# Nanobody mutations at the interface with a DUF469 domain-containing protein

The target was a DUF469 domain-containing protein from Gammaproteobacteria: MTTNRSKRLRKKLYVGEFQVLGFAFSCKVNADDDTQYDVLLDSFIDFIESRNLVMGGGANHESFDGFVVAEGRYDSATDEDRAAVEKWLNEHAICSQVQVEALVDINHGE

The starting nanobody, numbered sequentially along its chain, was: EVQLLESGGGEVQPGGSLRLSCAASGFPFEIMNMSWYRQAPGKQREWVSIISYNGRTNYAESVKGRFTISRDNAKNTLYLQMSSLRAEDTAVYYCARVRFFGSSGGNEEWVNYWGQGTLVTVKP

Structure prediction before any mutation:
Amino acid sequence: MTTNRSKRLRKKLYVGEFQVLGFAFSCKVNADDDTQYDVLLDSFIDFIESRNLVMGGGANHESFDGFVVAEGRYDSATDEDRAAVEKWLNEHAICSQVQVEALVDINHGE
Amino acid sequence: EVQLLESGGGEVQPGGSLRLSCAASGFPFEIMNMSWYRQAPGKQREWVSIISYNGRTNYAESVKGRFTISRDNAKNTLYLQMSSLRAEDTAVYYCARVRFFGSSGGNEEWVNYWGQGTLVTVKP
């Protein structure tokens, strides 16, 4: 935390109490057709939105990956969110080799 | 609050070039997928191009080889470089934040924020 910066500057720079944490995930996908693929993606989006999370990500019929953050401008994702995503992906029929990364600062790369 | 503000539209002759910009604010731009859509008069909005949070790009077949999507994460800005413009490229172009980047291009259900659009007119 930088003790000599104004609150306005700390907000602009996303530092101190305005640090925002998120996490990456990846898994393998074994989808035979676009229906299984679409169901996975729609269901996952519904799931993370139910936790007030948003993501940017990509998928094809072989893999699914993304980066998850909390919806609020200054809200962070949590380790509970990481665990929930890991569980959700591990329980989904076409997902395997699930990896959920540690929380990182989304603005400063830590 | 999320804001997406497009600019750079205008009138251009066939074969000409334009660069569209989209200034983004209110969210962590660098970790989100960003996309361009367009809507010609009387037609449904169609996907043009997408750039993922990790730099992967894709294009609608009608613009491949002519348009280049890019992003500057330091400036929170999305770009669309358009070249070899044709009359059928006349449309309002929209910047979009997209939750998901799929292998089949754009799905509007995965767009969660739209800009107001910028008009591109390619004169006959």

All structures were computer models, and effects on binding were predicted from them rather than measured.

## N33H

Asn33, in the binder's CDR1, lay against target Gly56 and hydrogen-bonded to the backbone of Gly57. Computed binding went down when histidine replaced it. The mutant could not be placed reliably, perhaps because a ring fitted poorly so near the target's main chain. The starting nanobody remained the template, the best design so far and the basis for further mutation.

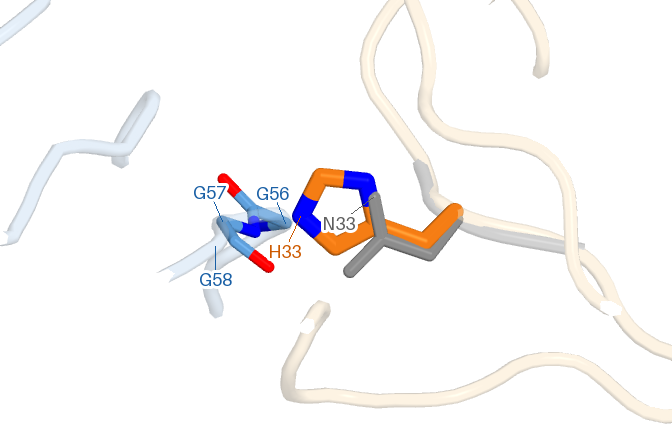
N33H laid onto the template's pose, with the old side chain gray, the new one orange and target Gly56, Gly57 and Gly58 blue. Here and below, any dashes link polar atoms that lie close in one sampled model; the description keeps to bonds found in a majority of the models.

## E30D and N33Q

This mutant shortened CDR1 Glu30, which grazed target Ile106 and Asn107, and lengthened Asn33 beside target Gly56 and Gly57. The pair was predicted to impair binding, and no dependable pose emerged. Glutamine may have carried its amide beyond the backbone partner, although the two effects could not be separated.

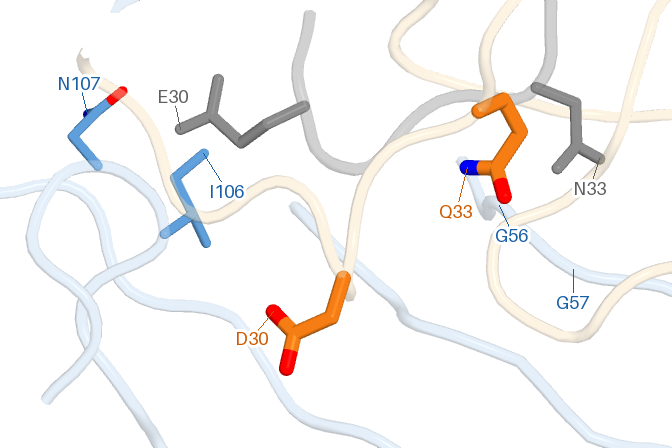
N33Q and E30D with target Gly56, Gly57, Ile106 and Asn107.

## R56N

Arg56 in the binder's CDR2 formed a salt bridge with target Asp65. Substituting asparagine left computed binding essentially unchanged, and the template was kept. Asn56 had no persistent partner, and binder Tyr53 and Phe101 lost their respective links to target Gly66 and Ala59. The salt bridge apparently contributed little, as is common for solvent-exposed ion pairs.

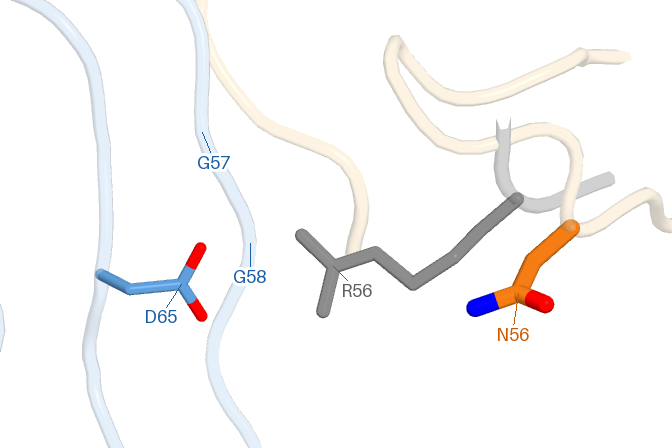
R56N with target Gly57, Gly58 and Asp65.

## F100L

Leucine replaced CDR3 Phe100, which rested on Leu41 and Ile45 of the target helix and on Gly57 and Phe64. The modelled interface improved, and this mutant became the template. Leu100 exchanged target Phe64 for Met55, while binder Asn33 and Phe101 settled against target Gly57. A smaller hydrophobic side chain probably let the loops sit closer.

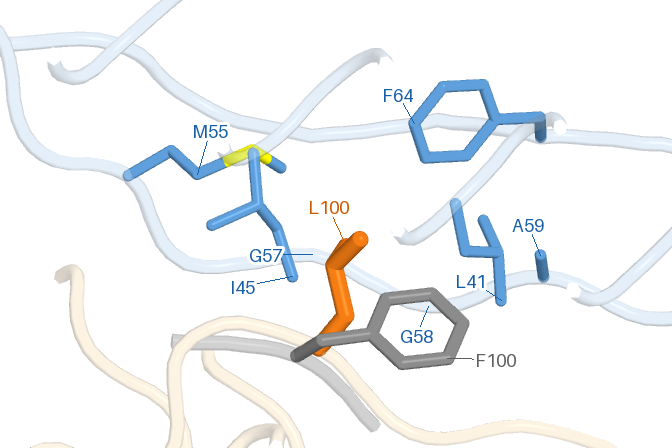
F100L among target Leu41, Ile45, Met55, Gly57 and Phe64.

## Y53L

CDR2 Tyr53 covered target Gly56, Gly57, Gly66 and Phe67 and hydrogen-bonded to Asp65. Leucine here was predicted to destabilize the complex, and its placement was uncertain. Glycines leave the backbone exposed, a surface that plausibly suited a flat ring better than a branched chain.

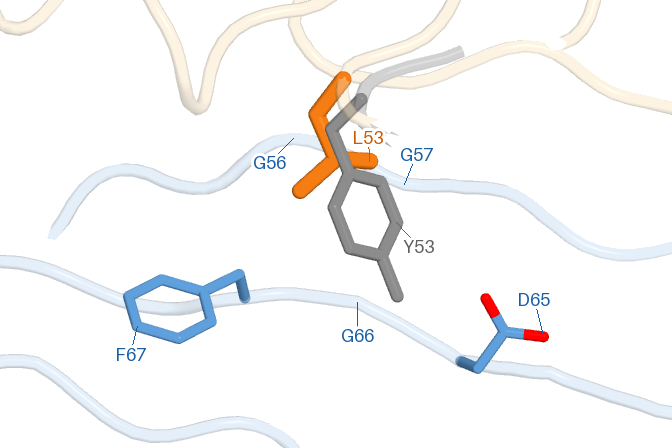
Y53L with target Gly56, Gly57, Asp65, Gly66 and Phe67.

## N33I

Binder Asn33, now touching both target Gly56 and Gly57 and still bonded to the latter, was changed to isoleucine. The modelled interface deteriorated. There was no trustworthy pose to inspect, but a hydrocarbon side chain cannot form that hydrogen bond, which may explain the decline.

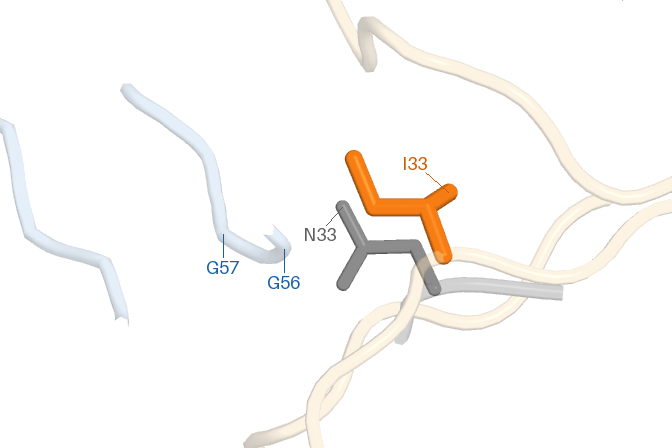
N33I beside target Gly56 and Gly57.

## L100K

Lysine was substituted for binder Leu100, which contacted target Leu41, Ile45, Met55 and Gly57. Computed binding held about level, so leucine stayed. Lys100 still lay along Leu41 and Ile45 and added a salt bridge to target Asp42, but binder Arg99 and Phe101 lost contacts around target Gly57. The new ion pair, with added CDR1 contacts, seemed to offset those losses.

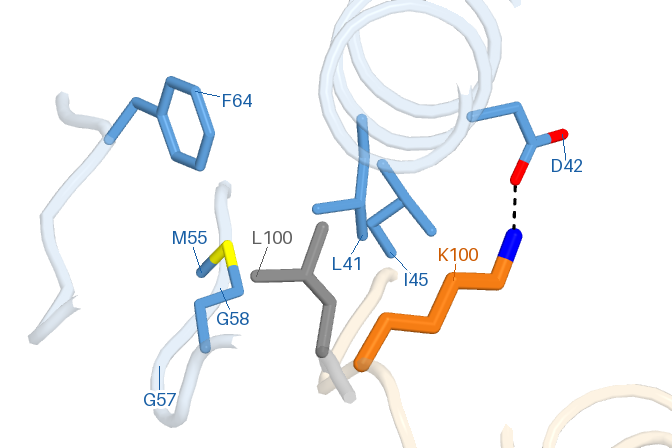
L100K with target Leu41, Asp42, Ile45, Met55 and Gly57.

## M32Y and N33H

Two CDR1 neighbours changed together: Met32, which leaned on target Met55, and Asn33, the partner of target Gly56 and Gly57. Computed binding went down sharply, and the binding mode was unresolved. Histidine alone had been unfavorable in the starting nanobody, and a second ring may have worsened the crowding.

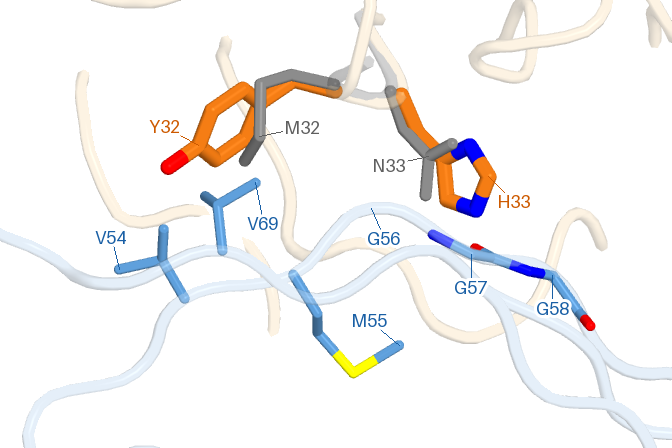
N33H and M32Y laid onto the template's pose, near target Val54 to Gly58 and Val69.

## N33L

Leucine took the place of binder Asn33 against target Gly56 and Gly57. The mutation was predicted to impair binding and yielded no reliable geometry. Because leucine is close to asparagine in size and shape, the missing polar group was a likely cause.

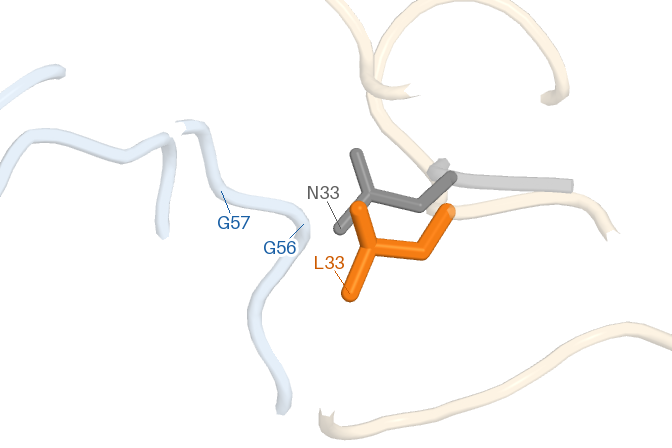
N33L next to target Gly56 and Gly57.

## F101L

CDR3 Phe101 lay over target Gly57 and Gly58 and paired its backbone with that of Ala59. With leucine there, the modelled interface deteriorated. Leu101 made backbone hydrogen bonds to Gly57 and Ala59 but no longer covered the glycines, and binder Arg99 and Trp110 lost hydrogen bonds to target Gly57 and Asp42, respectively. The ring may have helped to position the whole loop.

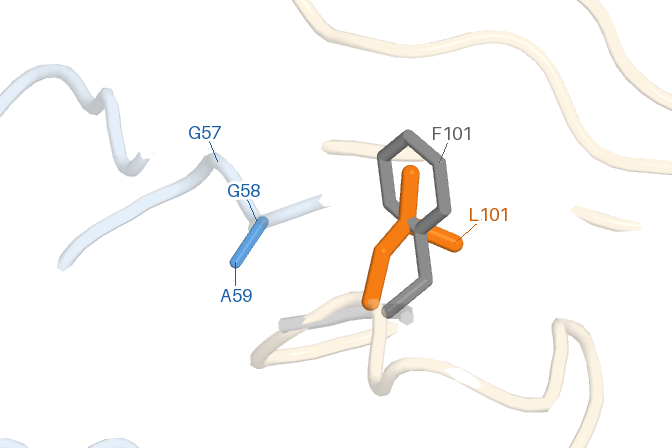
F101L with target Gly57, Gly58 and Ala59.

## N33T

Binder Asn33, adjoining target Gly56 and hydrogen-bonded to Gly57, became threonine. No appreciable change in binding was predicted, and the template kept asparagine. Thr33 fitted less closely against the glycines but preserved the bond to the Gly57 backbone, suggesting that this bond was the position's main contribution.

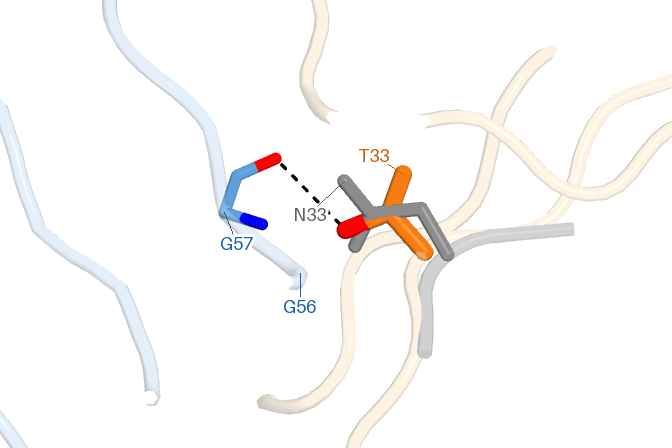
N33T alongside target Gly56 and Gly57.

## V98W

Val98 in CDR3 made only glancing contact with target Met55. Tryptophan at this position was predicted to destabilize the complex severely. Without a credible pose, the contacts offered no explanation, although the large indole may have disturbed the loop's conformation.

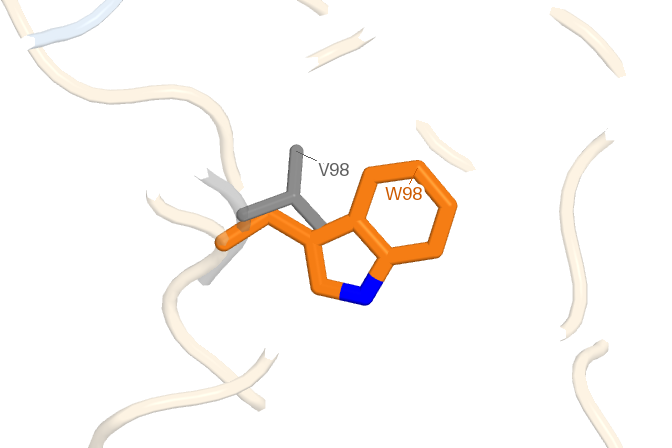
V98W, with no target residue near enough to be drawn.

## Y53F and G102L

Binder Tyr53, lying on the target's glycines and Phe67, lost the hydroxyl that reached Asp65, while CDR3 Gly102, only marginally in contact with target Tyr37 and Ala59, became leucine. Computed binding went up markedly, and both mutations entered the template.

Phe53 stayed on target Gly56, Gly57 and Phe67, and Leu102 reached target Leu41. Binder Ile31 gained a backbone hydrogen bond to Gly56 and Met32 met target Val54, although binder Pro28 left Ile106, and Arg99 and Leu100 lost their links to Gly57. Additional hydrophobic burial was a plausible reason, but neither mutation was tested alone.

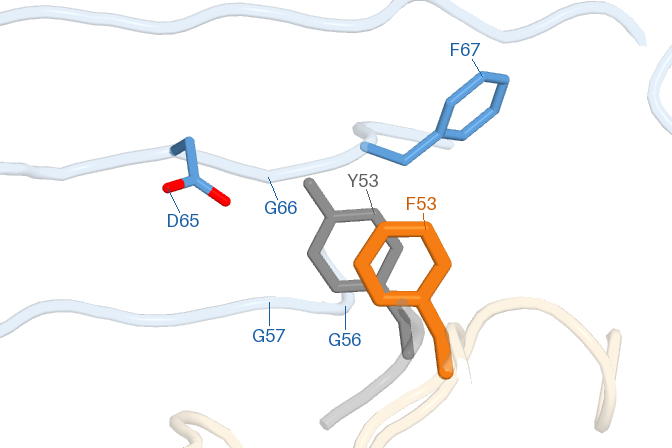
Y53F with target Gly56, Gly57, Asp65, Gly66 and Phe67.

## E30D and L100Q

Aspartate replaced binder Glu30, at the fringe of target Ile106 and Asn107, and glutamine replaced Leu100, which sat against target Leu41, Ile45 and Met55. The modelled interface deteriorated greatly, leaving no well-defined pose. Glutamine may have suited this nonpolar patch poorly while lacking lysine's compensating charge, but a contribution from E30D could not be excluded.

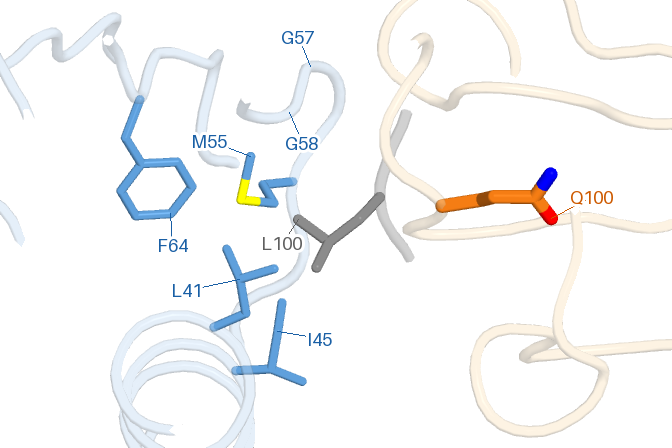
L100Q laid onto the template's pose, with target Leu41, Ile45, Met55 and Phe64.

## E109K

CDR3 Glu109, whose carboxylate lay near that of target Asp42, was mutated to lysine. The change was predicted to stabilize the complex and was carried into the template. Lys109 formed a salt bridge with Asp42 while other contacts stayed as they were, so the gain most likely came from turning repulsion into attraction.

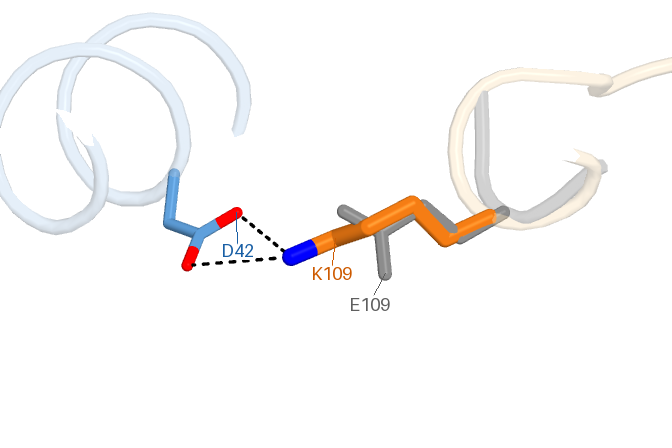
E109K with target Asp42.

## I31H and W110I

CDR1 Ile31 touched target Phe67 and Val69 and shared a backbone hydrogen bond with Gly56, while CDR3 Trp110 spanned target Leu41, Asp42 and Ile45. Changing them to histidine and isoleucine was predicted to impair binding strongly. His31 contacted Phe67 and Ile106 without the backbone bond, Ile110 reached only Ile45, and binder Met32, Phe101 and Leu102 also lost contacts. Both hydrophobic patches appeared less well covered, though their shares of the loss were unknown.

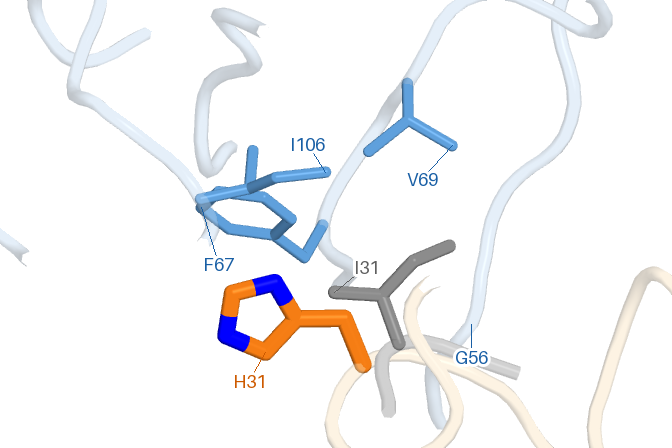
I31H with target Gly56, Phe67, Val69 and Ile106.

## F53Y and L100G

Binder Phe53, on target Gly56, Gly57 and Phe67, reverted to tyrosine, and Leu100, on target Leu41, Ile45 and Met55, became glycine. Computed binding went down. Tyr53 regained Gly66 and the hydrogen bond to Asp65, whereas Gly100 scarcely reached the target. The restored bond probably could not make up for the vacated hydrophobic space, although the mutations were not isolated.

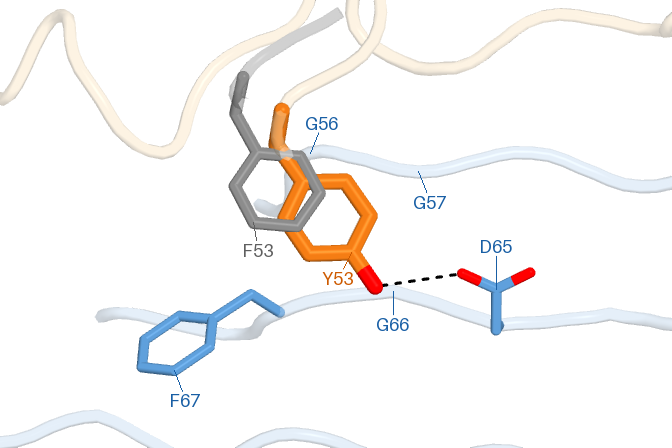
F53Y with target Gly56, Gly57, Asp65, Gly66 and Phe67.

## S103K

The backbone of CDR3 Ser103 was hydrogen-bonded to that of target Ala59. On mutation to lysine, the modelled interface deteriorated substantially. Lys103 made no lasting contact, and binder Ile31, Met32 and Asn33 lost interactions with target Val54 or Gly56, despite some gains nearby. The long, charged side chain may have displaced the loop and shifted CDR1 with it.

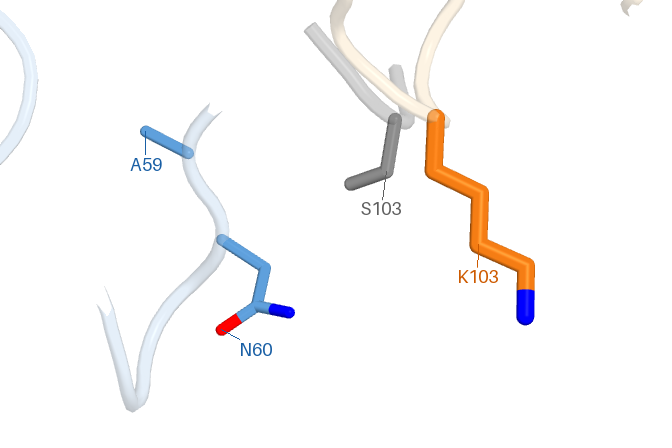
S103K near target Ala59 and Asn60.

## N33S

Serine replaced binder Asn33, which abutted target Gly56 and bonded to the Gly57 backbone. Computed binding fell steeply. Ser33 did not engage the target consistently, and binder Met32 and Phe53 lost touch with target Val54 and Phe67, respectively. Serine may have lacked the branching that held threonine's hydroxyl in place, although the two were tested in different templates.

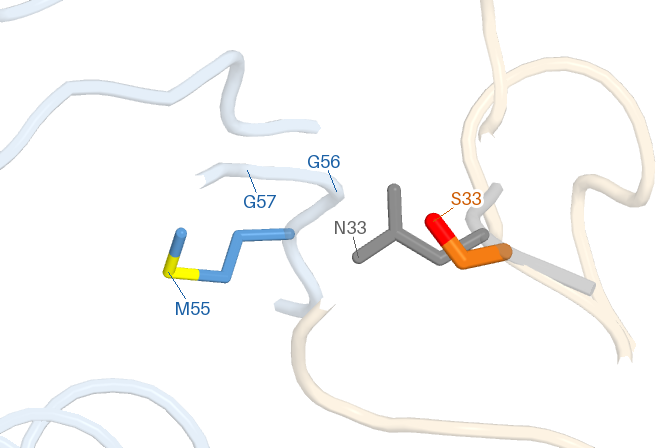
N33S with target Met55, Gly56 and Gly57.

## The resulting design and the target's preferences

The best design carried Y53F, F100L, G102L and E109K, had a confidently modelled interface, and was predicted to bind far better than the starting nanobody: EVQLLESGGGEVQPGGSLRLSCAASGFPFEIMNMSWYRQAPGKQREWVSIISFNGRTNYAESVKGRFTISRDNAKNTLYLQMSSLRAEDTAVYYCARVRLFLSSGGNEKWVNYWGQGTLVTVKP

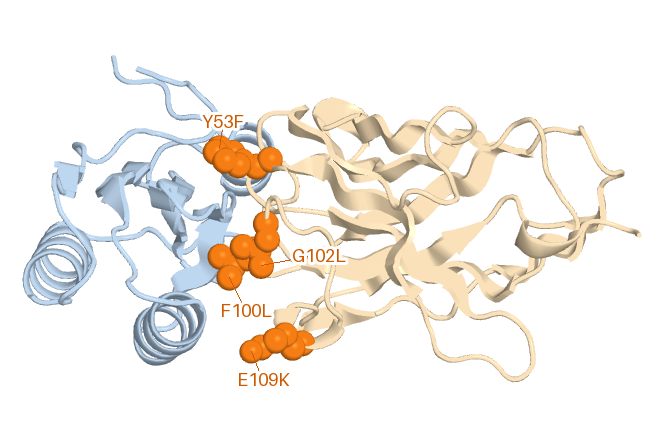
The final complex, with the target pale blue, the binder pale orange and side chains that differ from the start as orange spheres.

The predictions favored a binder that followed the target's exposed backbone from Gly56 to Ala59. Binder residues 31, 101 and 103 supplied main-chain hydrogen bonds, and position 33 needed a compact polar side chain able to hold its bond to Gly57, either asparagine or threonine. Aromatic rings were preferred to leucine at binder positions 53 and 101, whereas polar contacts to target Asp65 appeared dispensable.

Against target Leu41 and Ile45, the favored design placed a hydrophobic group of Leu100, Leu102 and Trp110, with lysine tolerated at 100. Binder Ile31 and Met32 covered a second patch at target Val54, Met55, Phe67 and Val69. Positive charge suited the acidic helix, with binder Lys109 facing Asp42 and Arg99 facing Glu49.

The predictions argued against an acid at binder position 109, tryptophan at 98, lysine at 103, and larger or nonpolar residues or serine at 33. Less directly, paired mutations counted against glycine or glutamine at 100, and against histidine at 31 combined with isoleucine at 110.